Student: The surface this binder covers is part helix and part loop, with a run of alanines, several aromatic rings and a few prolines. It belongs to a DUF5615 domain-containing protein from Acidimicrobiia.

The target sequence is: MRWLLDEMLPPATAAELRNLGHDATTVVETGLGGSDDAAVYEAAREHGRVIVTEDFADYAALAAHSQAADEQPATIVFVRKQCHPRGSALGPALARQLHTWAVDNAVPYPGVHWP

The starting design, an 83-residue minibinder, is: QHVTERDVDEFVELAERVSGSEAIILAAKAFRFSFREMLAHGASLSKRAYETRETLEMILEFVKKAGNKELERAVYDLLGKLQ

The predicted pose of the binder on its target:
Amino acid sequence: MRWLLDEMLPPATAAELRNLGHDATTVVETGLGGSDDAAVYEAAREHGRVIVTEDFADYAALAAHSQAADEQPATIVFVRKQCHPRGSALGPALARQLHTWAVDNAVPYPGVHWP
Amino acid sequence: QHVTERDVDEFVELAERVSGSEAIILAAKAFRFSFREMLAHGASLSKRAYETRETLEMILEFVKKAGNKELERAVYDLLGKLQ
Repeated sequence: MRWLLDEMLPPATAAELRNLGHDATTVVETGLGGSDDAAVYEAAREHGRVIVTEDFADYAALAAHSQAADEQPATIVFVRKQCHPRGSALGPALARQLHTWAVDNAVPYPGVHWP
Repeated sequence: QHVTERDVDEFVELAERVSGSEAIILAAKAFRFSFREMLAHGASLSKRAYETRETLEMILEFVKKAGNKELERAVYDLLGKLQ
């Protein structure tokens, strides 16, 4: 699956997703570090990437706005870091959760998901 | 024994009327959008129940922090329909 990870997520998550065979990148690696959520959202739509973020309200609102503008929304997967081990184990744990979800959802519909 | 689109619409209307918090209103509108997307794409009943529970539990955190007992009760009523 092609992923775009929010800059609040560990870089190790993207690295581990790549080890699992995904095309994963981060907001920082795409040169969008420090950009607002709208810029990140539009980059994901343009490049056909699934966004991973903890910011449910802002990204779901952006998806709703795309739909109201007669545009296909980006696909967004929400995560909660608090559901996973702390420290260096967090990144790999998030990657495994996302990998399992992607195996079960190979062609996800546009909009919002919980893994 | 399930959450309907009407239930979600009524929850959003309540949140807009009583929350006093833009964060809660935005989360409620995001919930309505997500629920409508699930219906439009034919999500299974079990997927809808799971997604709805996760979203409502997130909204509950905001509602409890704000101390809004009317919305807290409304969230618990909806969660009760997901058994």

Tutor: The binder meets that surface with its second and third helices. Every structure and every effect on binding here is computed, not measured. We compare each mutant with the working design, meaning the best one so far.

Student: What does the binder mutation T55V do?

Tutor: It is predicted to be harmless, with no real gain. T55, on helix 3, rests against target F56 and hydrogen-bonds to target W114. Valine has a similar shape without the hydroxyl, so it touches both rings but loses the bond, while binder E57 gains a salt bridge to target R80. The hydrogen bond seems dispensable, though the working design keeps T55.

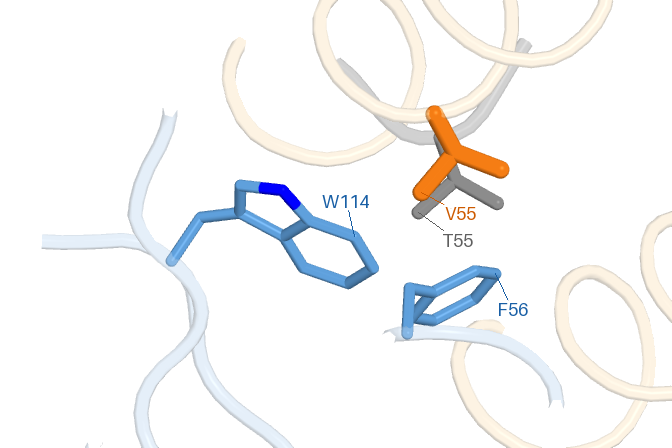
T55V beside target F56 and W114, with the old side chain gray, the new one orange and target residues blue. Dashes in these pictures mark polar contacts in a single prediction; the discussion ignores those that don't recur across predictions.

Student: And E54D, next door?

Tutor: Computed binding goes down sharply. The glutamate lies against target W114, and with aspartate the binder has no reliable placement. The charge is the same, so the shorter reach may be what matters in this design. E54 stays.

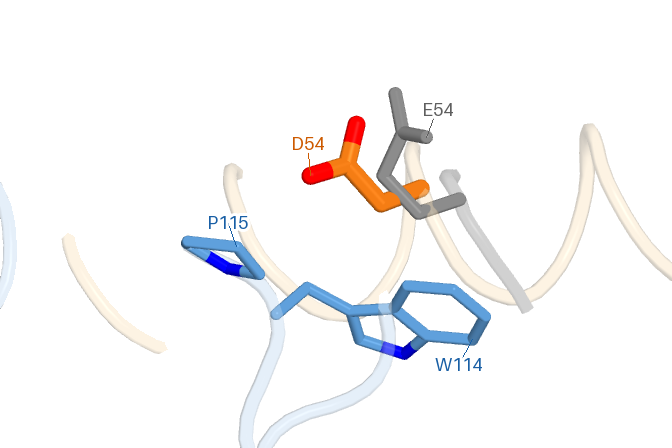
E54D with target W114 and P115.

Student: What about A30W together with M38F?

Tutor: That mutant is strongly disfavored by the calculation. On helix 2, A30 sits against target F56 and M38 grazes target Y109. With both mutations, no dependable binding arrangement emerges. Tryptophan may be too large for the alanine's space, but this pair cannot tell us which mutation is responsible.

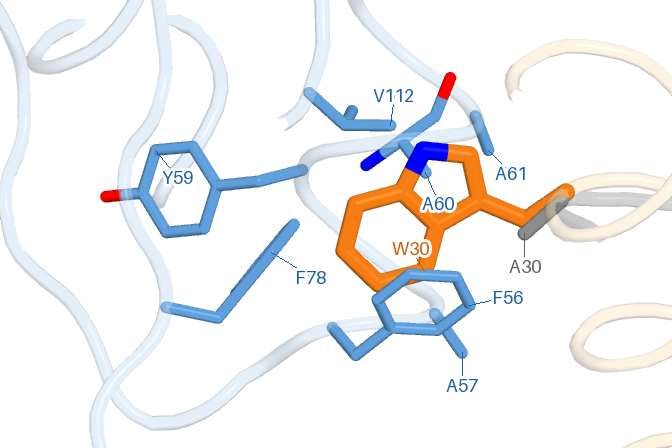
A30W laid onto the working design's pose, near target F56, A57, Y59, A60 and V112.

Student: How does Y50I fare?

Tutor: It is expected to reduce affinity. Y50, on helix 3, lies against target W114 and P115 and hydrogen-bonds to the P115 backbone. Isoleucine makes no lasting contact, and binder E51 also loses touch with target H113. The tyrosine probably offers a reach and a polar tip that isoleucine cannot match, and it is retained.

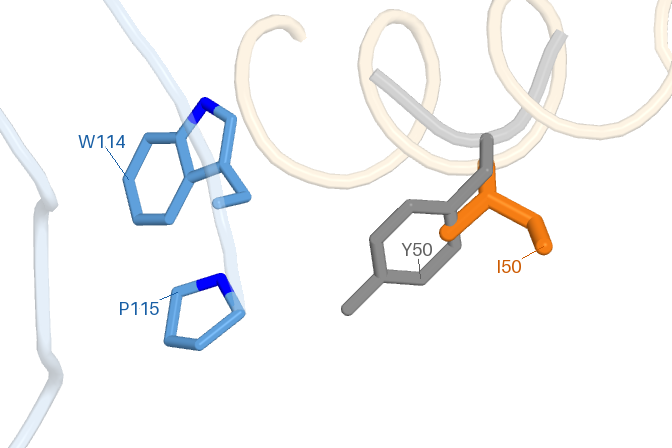
Y50I with target W114 and P115.

Student: What happens with T55Y?

Tutor: It is predicted to bind worse. Tyrosine touches target F56, V112 and W114 but lacks threonine's hydrogen bond. Binder F33 picks up target P73 and binder K47 bonds to target N105, while binder E51 loses target H113. Valine gives up the same hydrogen bond harmlessly, so shape is the likelier problem. Added contacts need not mean a better fit.

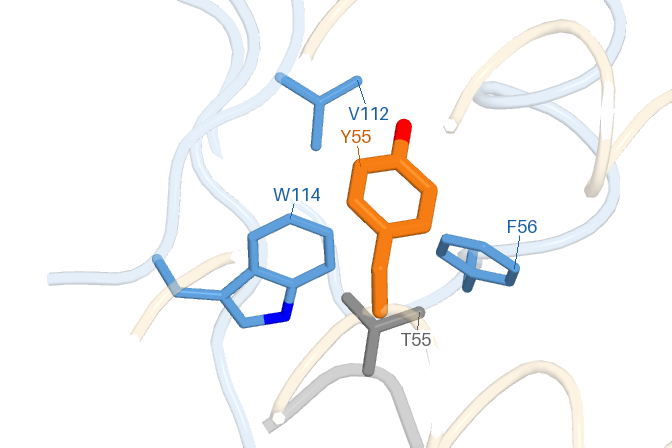
T55Y among target F56, V112 and W114.

Student: And F33I combined with E51K?

Tutor: The pair is predicted to be very harmful. F33, on helix 2, covers target A63, A64 and Q67. E51, on helix 3, meets target H113 and W114 and hydrogen-bonds to the W114 backbone. The mutant cannot be placed on the target with any certainty. Losing the ring, reversing the charge or both could account for that.

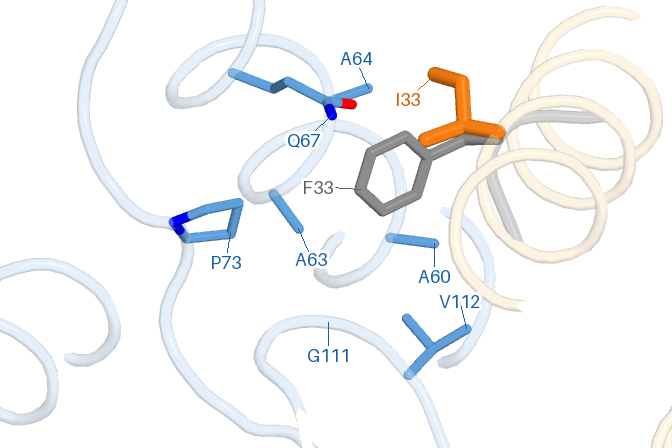
F33I laid onto the working design's pose, near target A63, A64, Q67 and P73.

Student: What does M38Y do alone?

Tutor: Computed binding goes down. Methionine only brushes target Y109, and tyrosine makes similarly faint contact with Y109, V112 and W114. Meanwhile binder K47 loses target Y109, and binder E51 loses target H113. The ring seems to disturb its neighbors without settling in itself.

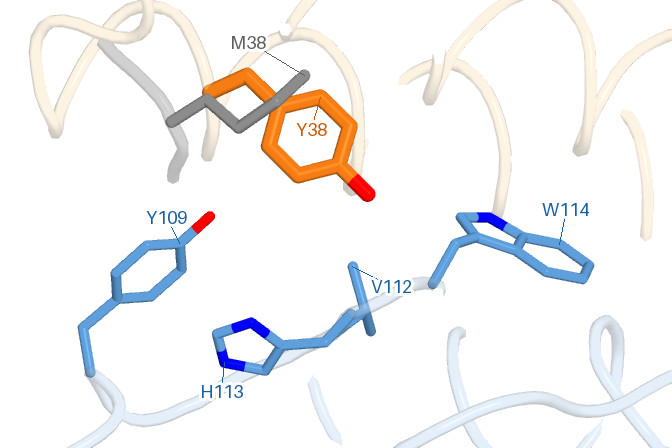
M38Y with target Y109, V112, H113 and W114.

Student: How about T55L?

Tutor: It is expected to reduce affinity greatly, so the starting sequence remains the working design. Threonine's contacts with target F56 and W114 give way to a complex with no trustworthy geometry. The site may prefer a small side chain that branches close to the backbone, as threonine and valine do. Size alone cannot explain it, since the larger tyrosine costs less.

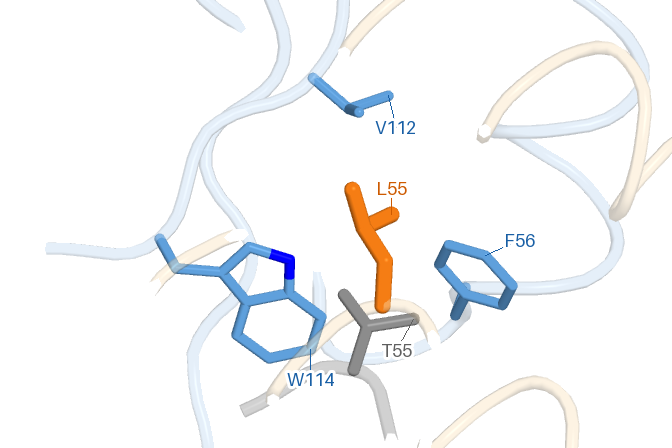
T55L beside target F56, V112 and W114.

Student: What about E51Q?

Tutor: It is predicted to bind far better, and this mutant becomes the working design. Like glutamate, glutamine touches target H113 and W114 and hydrogen-bonds to the W114 backbone. The binder shifts, however. Its L26 gains target A61, A64 and H65, while its A30 leaves F56 and its F33 leaves A63 and A64.

The unchanged partners at position 51 do not explain the gain. One inference is that a neutral amide is easier to bury than a charged carboxylate, and it can donate hydrogen bonds as well as accept them.

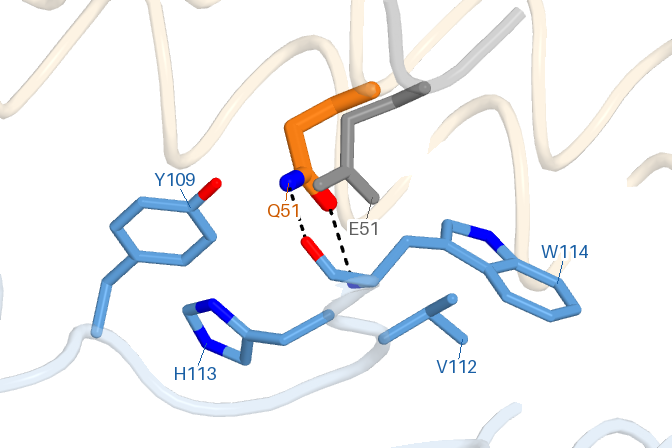
E51Q with target Y109, V112, H113 and W114.

Student: With Q51 in place, what do M58A and F62M do?

Tutor: Together they are expected to enhance affinity, and both join the working design. These helix 3 positions keep their target partners, F56 and W114 for position 58, and F56 and A57 for position 62. Binder A27 and I59 now reach target F56 too. Trimming bulk may let both helices close around that ring, although neither mutation can be credited separately.

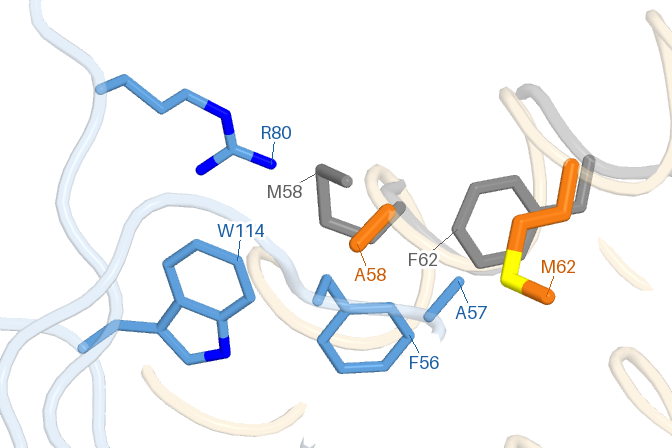
M58A and F62M with target F56, A57, R80 and W114.

Student: What does E54D do in this background?

Tutor: Here it is predicted to be harmless, and E54 stays. The glutamate now forms a salt bridge with target R80 besides touching W114. Aspartate keeps only the W114 contact, while binder E61 bridges to R80, perhaps compensating. The same mutation is strongly disfavored in the starting design, so tolerance depends on the rest of the interface.

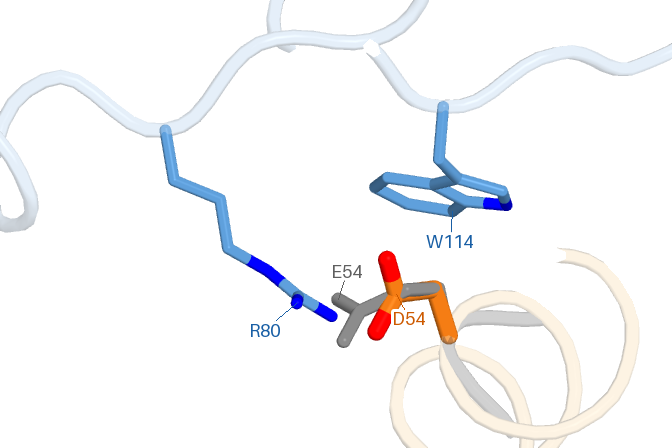
E54D with target R80 and W114.

Student: And F33Y with S34T, on helix 2?

Tutor: Computed binding hardly moves, and neither is kept. Tyrosine preserves phenylalanine's contacts with target Q67, P73 and P110, though not G111. Threonine, like serine, touches target V112 and hydrogen-bonds to its backbone, and it also reaches Y109. An aromatic ring and a small hydroxyl side chain both survive, which probably explains the tie.

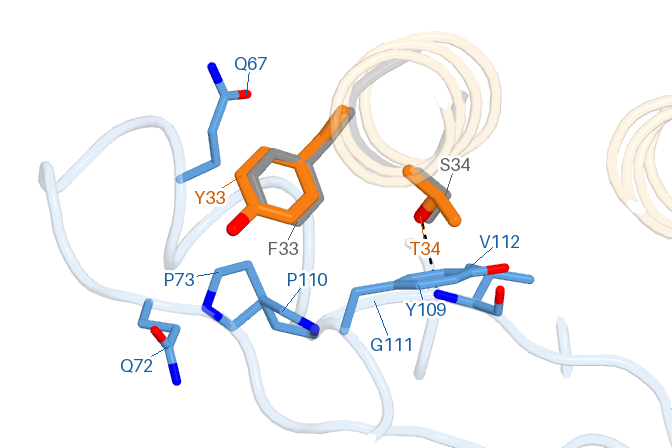
F33Y and S34T with target Q67, P73, Y109, P110, G111 and V112.

Student: How do E54F and E61D fare together?

Tutor: The calculation neither favors nor disfavors them, so the working design stands. Phenylalanine lies against target R80 and W114, giving up the salt bridge. E61, on helix 3, only skims R80, and aspartate there has no consistent partner. The new packing might offset the lost bridge, or the bridge may be worth little.

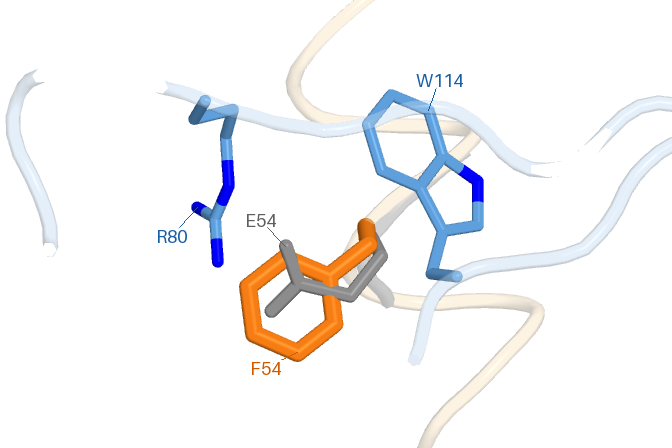
E54F beside target R80 and W114.

Student: What about K47Q with E54I?

Tutor: Affinity is expected to stay about the same, and neither is carried forward. On helix 3, glutamine loses K47's hydrogen bond to target N105 and finds no steady replacement. Isoleucine keeps the contact with target W114 but cannot bridge to R80. Every substitute tolerated at position 54 still touches W114, which suggests that this contact may count for more than the charge.

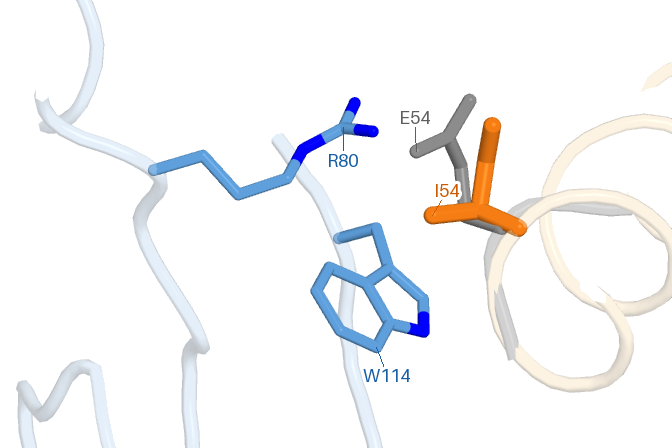
E54I beside target R80 and W114.

Student: And F33Q plus A58Y?

Tutor: That mutant is predicted to bind much worse. Glutamine keeps target Q67 and adds A64, but loses the ring's contacts with P73, P110 and G111. Tyrosine at 58 reaches target F78 as well as F56 and W114. Elsewhere, binder L26 loses target A64 and H65, and binder S34 no longer nestles against V112. New contacts from binder H41 to target P110 and from binder E61 to target R80 evidently do not compensate. The tyrosine may wedge the surfaces apart, or the missing ring may loosen helix 2, but the two effects cannot be separated.

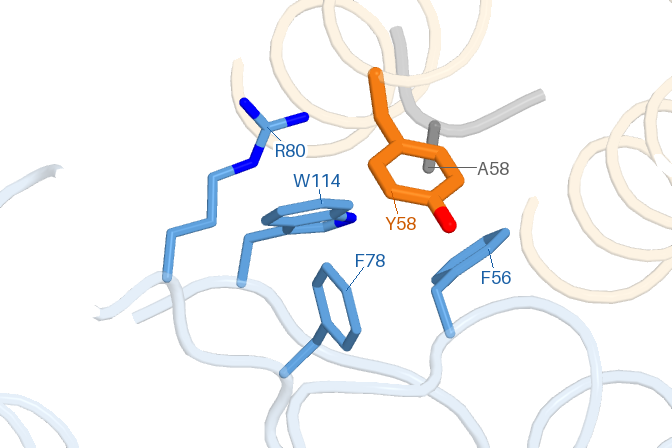
A58Y with target F56, F78, R80 and W114.

Student: What does E61Q do?

Tutor: It is predicted to be harmless, and E61 stays. The glutamate's glancing contact with target R80 disappears with glutamine, so the position appears peripheral in this design.

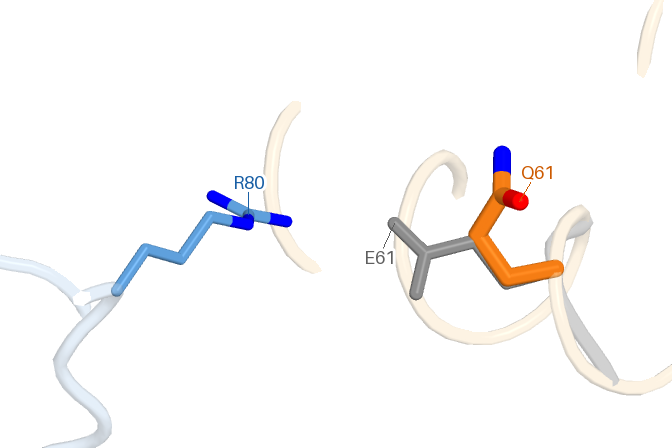
E61Q near target R80.

Student: Which design comes out best overall?

Tutor: The one carrying E51Q, M58A and F62M. It is predicted to bind far better than the start, and its interface is modelled with confidence.

Its sequence is: QHVTERDVDEFVELAERVSGSEAIILAAKAFRFSFREMLAHGASLSKRAYQTRETLEAILEMVKKAGNKELERAVYDLLGKLQ

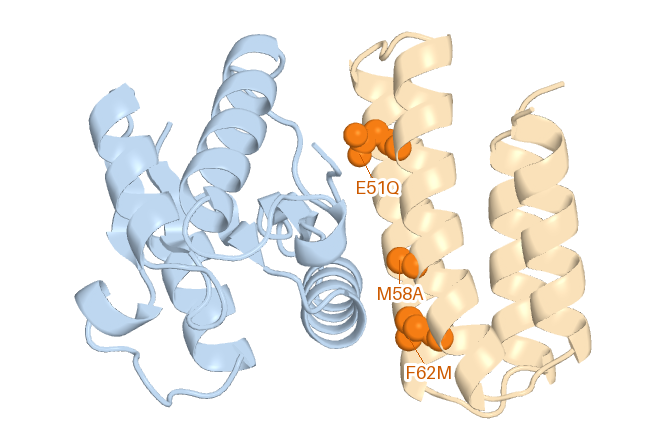
The whole final complex, with the target pale blue, the binder pale orange and side chains that differ from the start as orange spheres.

Student: So what does this target want from a binder?

Tutor: The predictions favor a close fit around target F56 and W114, with hydrogen bonds to the backbone of the loop that carries W114. On binder helix 3, that means tyrosine at 50 bonding to target P115, neutral glutamine at 51 bonding to target W114, and a compact threonine or valine at 55. Alanine at 58 and methionine at 62 are favored as a pair, joining binder A27 and I59 around target F56.

On helix 2, the favored arrangement has L26 against the target's alanine-rich helix, an aromatic ring at 33 against target P73 and P110, and serine or threonine at 34 bonding to the target's V112 backbone. With all that in place, binder positions 47, 54 and 61 appear not to need their charges.

The predictions argue against isoleucine at 50, leucine or tyrosine at 55, and tyrosine at 38. They also warn against large rings at 30 or 58, lysine at 51 and losing the ring at 33, though that evidence comes only from paired mutations. Even a conservative mutation such as E54D has to be judged in the design that will carry it.